# Editing a minibinder against ribosomal silencing factor RsfS

Target, RsfS from a Nitrospinota bacterium: MKKDFTPDQKKQIYACYHALMDKKAEEVLVLDLRGISSVADFFVICHGGSQRQVQAISDNVEQAFRSGGVKDYRVEGRETGTWVLMDFHDIVVHVFYHTARAFYALENLWSDARTLEGREIQAWG

Starting minibinder, 66 residues: MLLKLIEFFSKVPTEEEEPFLYLMTRTYYNMDPEDDEKYFNFFKGIVSPAAKERGLKEELEKATGN

Predicted structure:
């Protein structure tokens, strides 16, 4: 229920969201896990319509976090483009091929988490 | 509970399942211990059908104490 964001959180989330939209990621979901889970502060979940698009989205997101100074992050699944997981420490980004998103249904694990609206995020820019 | 599921899954690795194994592992090491069963049940629901398809359902049940 807490909606306050630090300047650094706003900057990182905005940059991530912009990178996703730039590559036309679909059904972008930004989950605020603070106070609900100690696994991460935020999960970002989206999908693409092809494995190549998933890779392109993922590359753009990675570049955005790297440009923001994030180091020593992990990227899993980049080569296949079925599910790319990018662990930026406080923020974990999941870019799925659309059928894999439906299969794993990751958002159900934290269905009690609040989601951030895109227009709210874009206002941080 | 979740640790045993992770150990089971790590013996049957494929490249397409690397994000899944990574996520389970990260979840285990960062979660509140009281949430172990919640995460175990969620992830087992994904692993169990895959194990059955590969003929490994009995191994899964043994490994997780089912």
């Amino acid at each position: 229920m807490k909606k306050d964001f630090t300047p650094d959180q706003k900057k990182q989330i905005y940059a991530c969201y912009h990178a996703l939209m730039d590559k036309k990621a679909e059904e972008v979901l930004v989950l605020d896990l603070r106070g609900i889970s100690s696994v991460a502060d935020f999960f970002v979940i989206c999908h693409g319509g092809s494995q190549r698009q998933v890779q392109a989205i993922s590359d753009n997101v990675e570049q955005a976090f790297r440009s923001g100074g994030v180091k020593d992050y992990r990227v899993e699944g980049r080569e296949t483009g079925t599910w790319v997981l990018m662990d930026f420490h406080d923020i974990v980004v999941h870019v799925f091929y659309h059928t894999a998103r439906a299969f794993y249904a990751l958002e159900n694990l934290w269905s009690d988490a609040r989601t951030l609206e895109g227009r709210e995020i874009q206002a941080w820019g | 509970m979740l640790l045993k599921l992770i150990e089971f899954f790590s013996k049957v690795p494929t490249e397409e399942e690397e994000p899944f194994l990574y996520l389970m592992t990260r979840t285990y090491y960062n979660m509140d211990p009281e949430d172990d069963e919640k995460y175990f049940n969620f992830f087992k629901g994904i692993v169990s059908p895959a194990a059955k398809e590969r003929g490994l359902k009995e191994e899964l049940e043994k490994a997780t104490g089912n």

The site centres on a largely hydrophobic face of the target's strands, including F43, W83, L85 and H94, edged by charged R74, E76 and D87. Beside it lie the target's S37–A40 loop and a partly helical stretch from F103 to W110. Binder helix 2 covers the strands, helix 3 meets the helical stretch, and the connection between them reaches target S38.

All structures and effects described here come from computational prediction and assessment of the interface, not from measurement. Each variant is made from, and compared with, the template, meaning the best design so far.

## F42M

This variant is predicted to bind more weakly. In binder helix 3, F42 rests against target L106 and L109, whereas methionine reaches only L109. Binder D32 also loses its hydrogen bonds to target S38. The ring probably spans the two leucines better than a flexible chain does, and F42 stays.

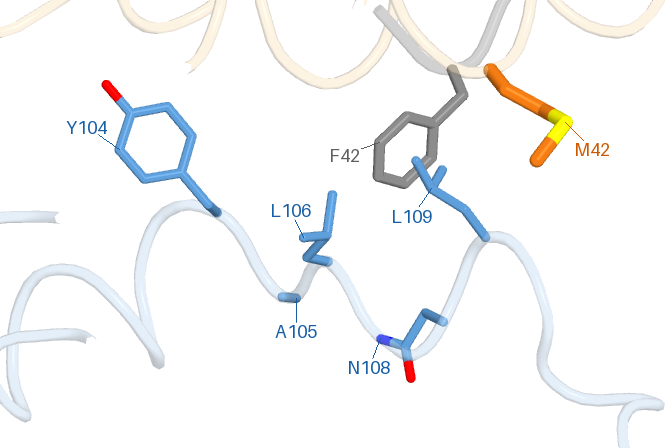
F42M beside target L106 and L109, with the old side chain in gray, the new one in orange and target residues in blue. In every panel, a dashed line is a polar contact in that particular model; some don't hold up in repeat predictions, and the text doesn't count them.

## L23F

L23F is predicted to improve binding. This helix 2 position sits among target F43, W83, L85, H94 and L106. Phenylalanine keeps those neighbours and also reaches target W110, suggesting that it fills the hydrophobic pocket more fully. Binder K38 gains a hydrogen bond to the backbone of target L109. The variant becomes the template.

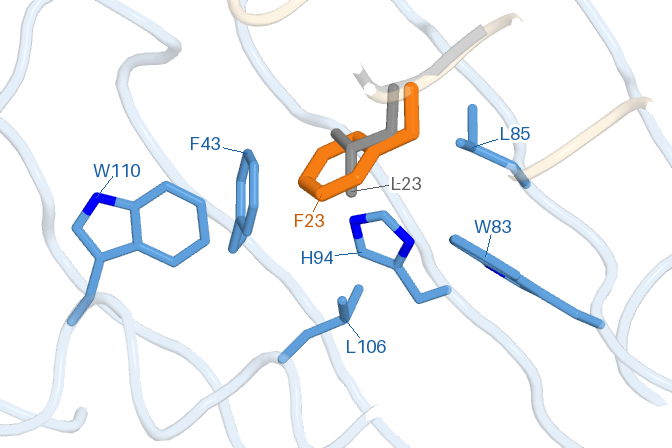
L23F among target F43, W83, L85, H94, L106 and W110.

## Y22R

Y22R brings a large predicted loss. In helix 2, the tyrosine lies across target R74, E76, L85 and D87 and hydrogen-bonds to D87. With arginine, the binder cannot be placed reliably, so there are no new contacts to interpret. Although acidic partners are nearby, a positive charge apparently cannot replace the ring and its hydroxyl.

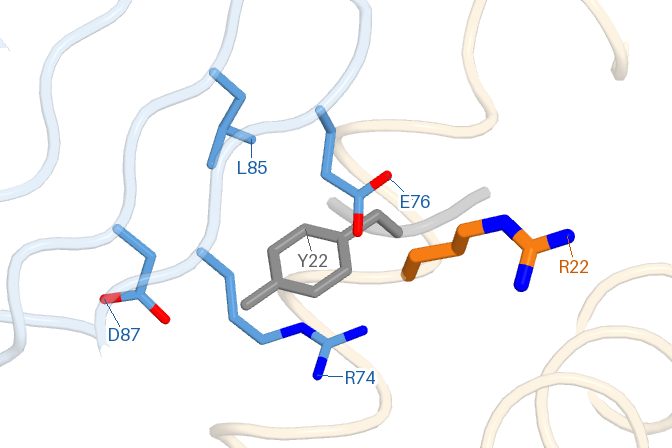
Y22R with target R74, E76, L85 and D87.

## F20Q

This edit is predicted to impair binding severely. Binder F20, in helix 2, touches target W83 and Y104, while the glutamine variant yields no trustworthy model of the complex. A polar amide is probably a poor partner for those aromatic rings.

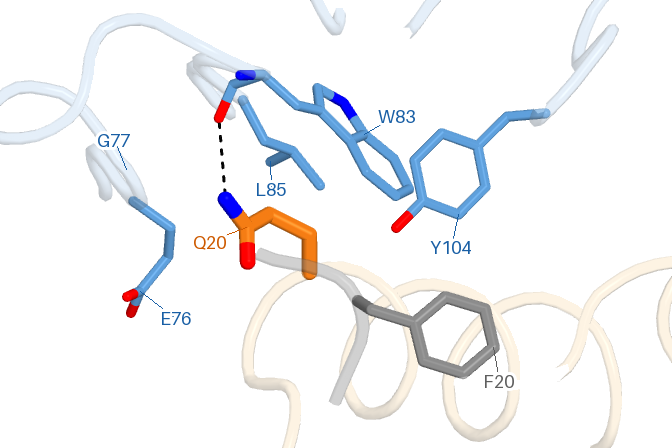
F20Q near target W83, L85 and Y104.

## F20Y/F23L

Together, these edits give a predicted loss. Binder Y20 keeps target W83 but loses Y104, and the restored L23 lacks the phenylalanine's contacts with target F43 and W110. Undoing L23F could account for the result alone, so the effect of the added hydroxyl is unresolved. The template keeps both phenylalanines.

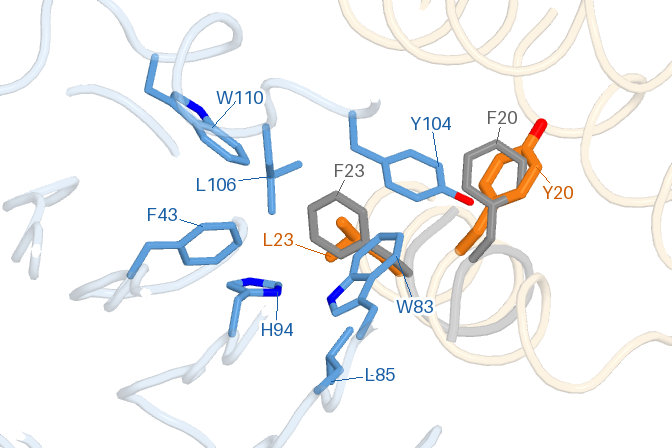
F20Y/F23L with target F43, W83, Y104 and W110 among the surrounding residues.

## D32E

Predicted binding is essentially unchanged. In the binder's loop, D32 hydrogen-bonds to target S38 through both backbone and side chain. Glutamate preserves the backbone bond, but its longer side chain simply leans against the serine. The side-chain bond therefore seems to matter little, and the edit is not adopted.

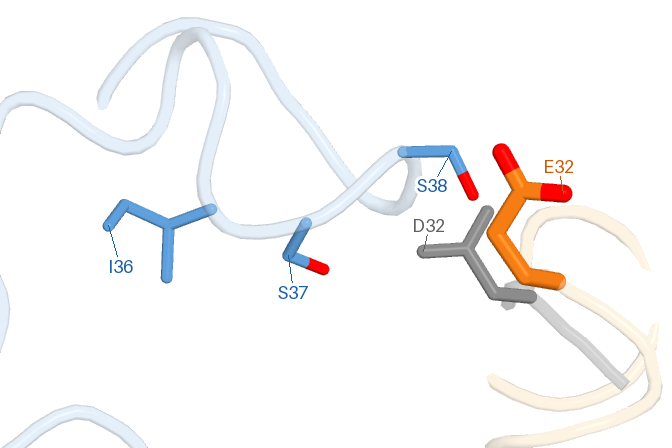
D32E beside target I36, S37 and S38.

## F42L

The leucine variant is predicted to bind more weakly. Like methionine, it retains target L109 and gives up L106. Binder K38 and Y39 also lose touch with target L109. Hydrophobicity alone appears insufficient here without the ring's reach.

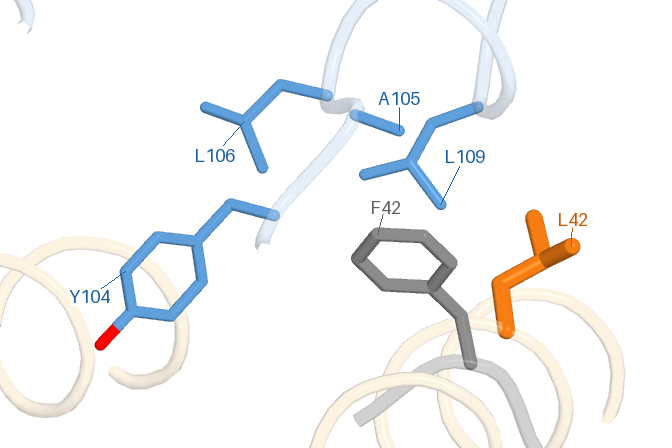
F42L near target Y104, A105, L106 and L109.

## E18Q

E18Q yields a predicted gain. Binder E18, in helix 2, holds a negative charge close to target E76, while neutral glutamine only grazes that residue. Relief of repulsion is the likely benefit. Elsewhere, binder E16 picks up a contact with target T80, and binder Y39 loses its hydrogen bond to target W110. The template now carries L23F/E18Q.

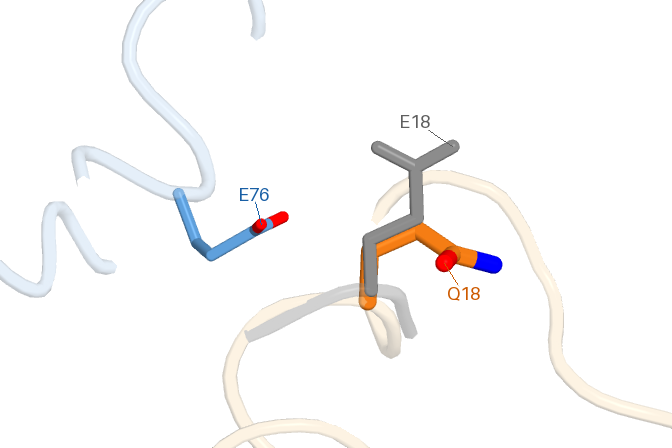
E18Q next to target E76.

## R26K

R26K is predicted to impair binding. From helix 2, arginine forms a salt bridge with target D87 and hydrogen-bonds to the backbones of target V39 and H89. Lysine keeps the salt bridge but not those bonds, and binder N30 and D32 lose their backbone bonds to target S38. Arginine's branched head, with its several donors, seems to supply anchoring that charge alone cannot.

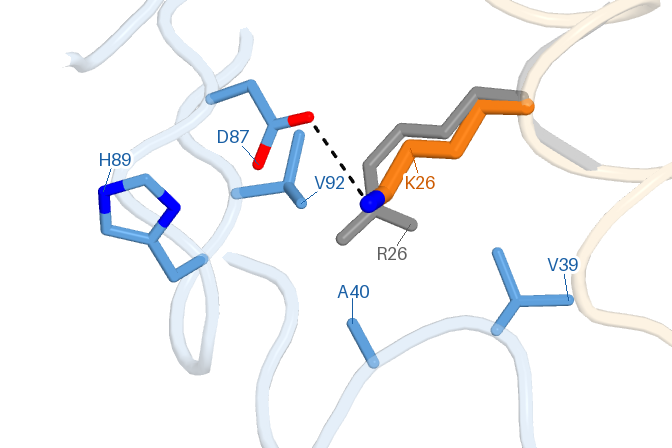
R26K with target V39, A40, D87, H89 and V92.

## R26K/S48L

This pair is predicted to bind much more weakly. Binder K26 again pairs with target D87 without bonding to the V39 and H89 backbones. Position 48, in binder helix 3, has no consistent partner on the target as either serine or leucine. The loss exceeds that of R26K alone, suggesting an added cost from S48L that the contacts do not explain.

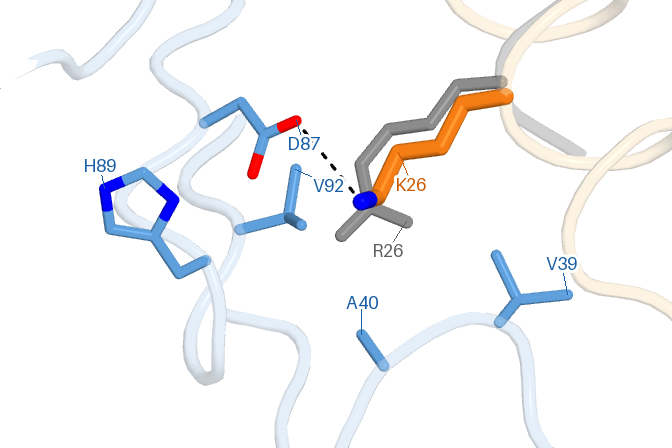
The R26K edit of this pair, near target V39, D87, H89 and V92.

## F42S

A large predicted loss follows from F42S. Serine still touches target L109 but misses L106, and binder I46 parts from target F103. A small polar side chain probably leaves this hydrophobic patch poorly covered.

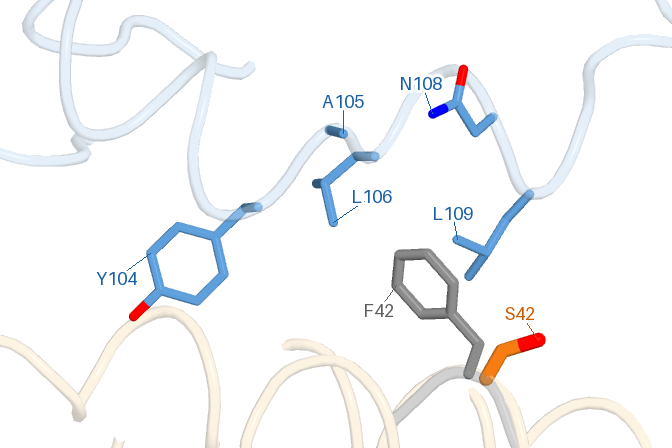
F42S beside target Y104, L106, N108 and L109.

## N30L

N30L makes no appreciable difference to predicted binding. At this position near the end of helix 2, both residues touch target V39 and hydrogen-bond through their backbone to target S38, which may explain the tolerance. Binder D32 loses its side-chain bond to that serine. The template retains N30.

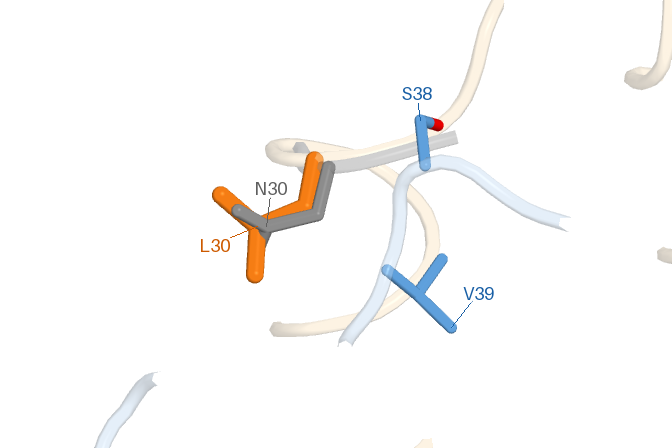
N30L alongside target S38 and V39.

## F42L on the L23F/E18Q template

Here F42L is predicted to impair binding greatly. Leucine again fails to reach target L106, while binder Y39 loses target L109 and binder I46 loses target F103. This suggests that F42 helps seat its helix 3 neighbours, although it is unclear why the penalty is larger on this template.

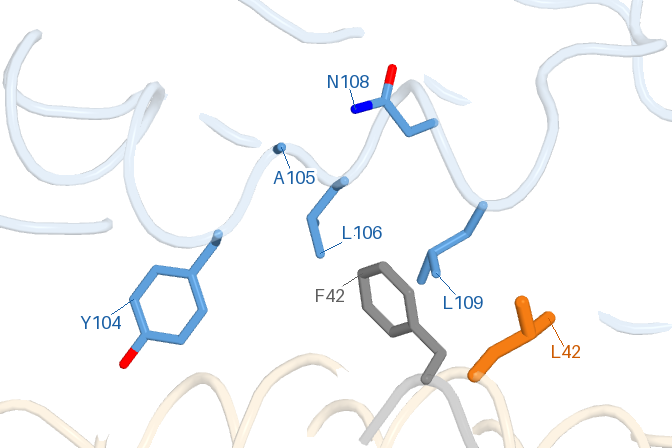
F42L with target Y104, A105, L106, N108 and L109.

## I46L

This variant is predicted to bind far more weakly. In helix 3, isoleucine and leucine both meet target F103 and Y104, and the only contact lost is between binder E16 and target T80. The contacts do not explain so large an effect, though isoleucine's branching may fit the aromatic pair better.

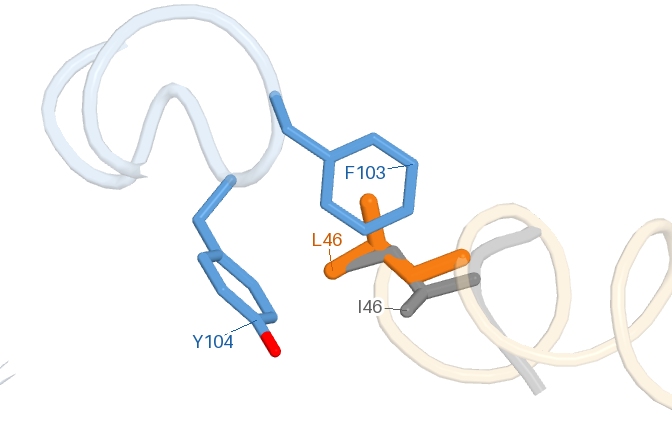
I46L against target F103 and Y104.

## D32E on the L23F/E18Q template

Predicted binding again stays about level. Glutamate keeps the backbone bond to target S38 and trades aspartate's side-chain bond for a simple contact. Either acid appears to serve, and D32 remains.

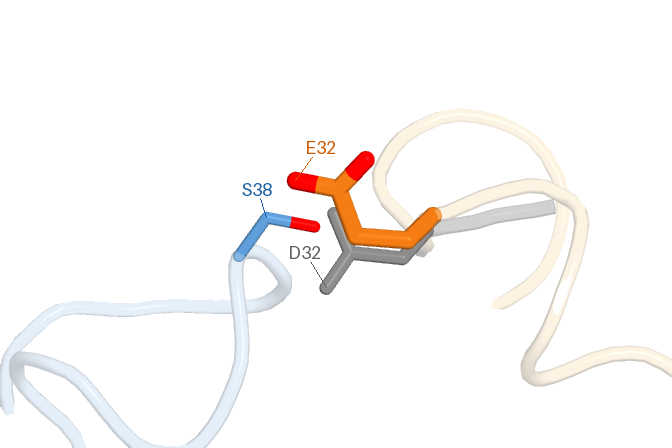
D32E next to target S38.

## K4E/P13H

The combined variant is predicted to bind more tightly. Binder position 4 is in helix 1 and position 13 in the following loop, and neither engages the target consistently before or after editing. Binder E16 gains a contact with target T82, so the effect may be indirect, perhaps through a shift at the start of helix 2. Neither edit can be credited separately, and both are kept.

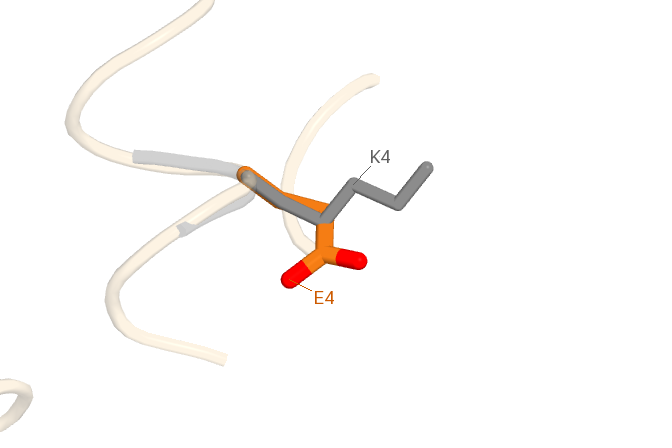
The K4E edit, with no target residue close enough to be drawn.

## The design with K4E/P13H/E18Q/L23F

The best design overall carries these four edits and is predicted to bind much more tightly than the starting minibinder.

Final sequence: MLLELIEFFSKVHTEEEQPFLYFMTRTYYNMDPEDDEKYFNFFKGIVSPAAKERGLKEELEKATGN

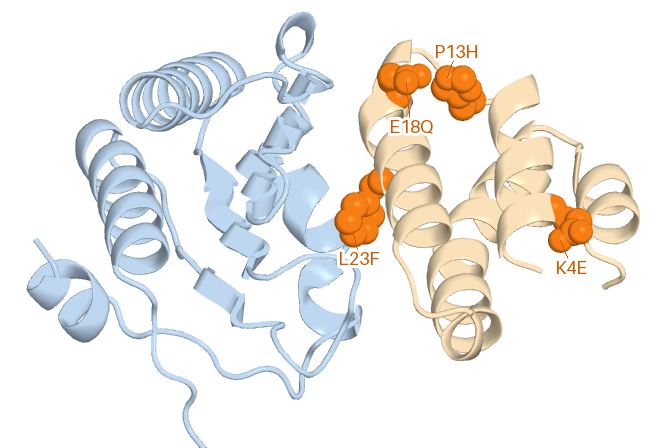
The whole final complex, with the target in pale blue, the binder in pale orange and side chains that differ from the start as orange spheres.

## What RsfS wants from a binder

The predictions favor an aromatic face on binder helix 2. F23 reaches further across the central pocket than leucine, F20 meets target W83 and Y104, and Y22 combines ring contacts with a hydrogen bond to target D87. Glutamine at 20 and arginine at 22 each bring a large predicted loss.

At the polar edge, the models prefer arginine to lysine at binder position 26, where it engages both target D87 and nearby backbone. They also prefer neutral glutamine at binder position 18 to a negative charge beside target E76. Binder positions 30 and 32, which hold target S38 through their backbones, tolerate the replacements tried.

On helix 3, the predictions favor F42 across target L106 and L109, and I46 against target F103 and Y104. Methionine, leucine or serine at 42 and leucine at 46 are best avoided, since even conservative hydrophobic swaps carry a predicted cost. Away from the interface, K4E/P13H is favored as a pair, while S48L appears unfavorable, at least alongside R26K.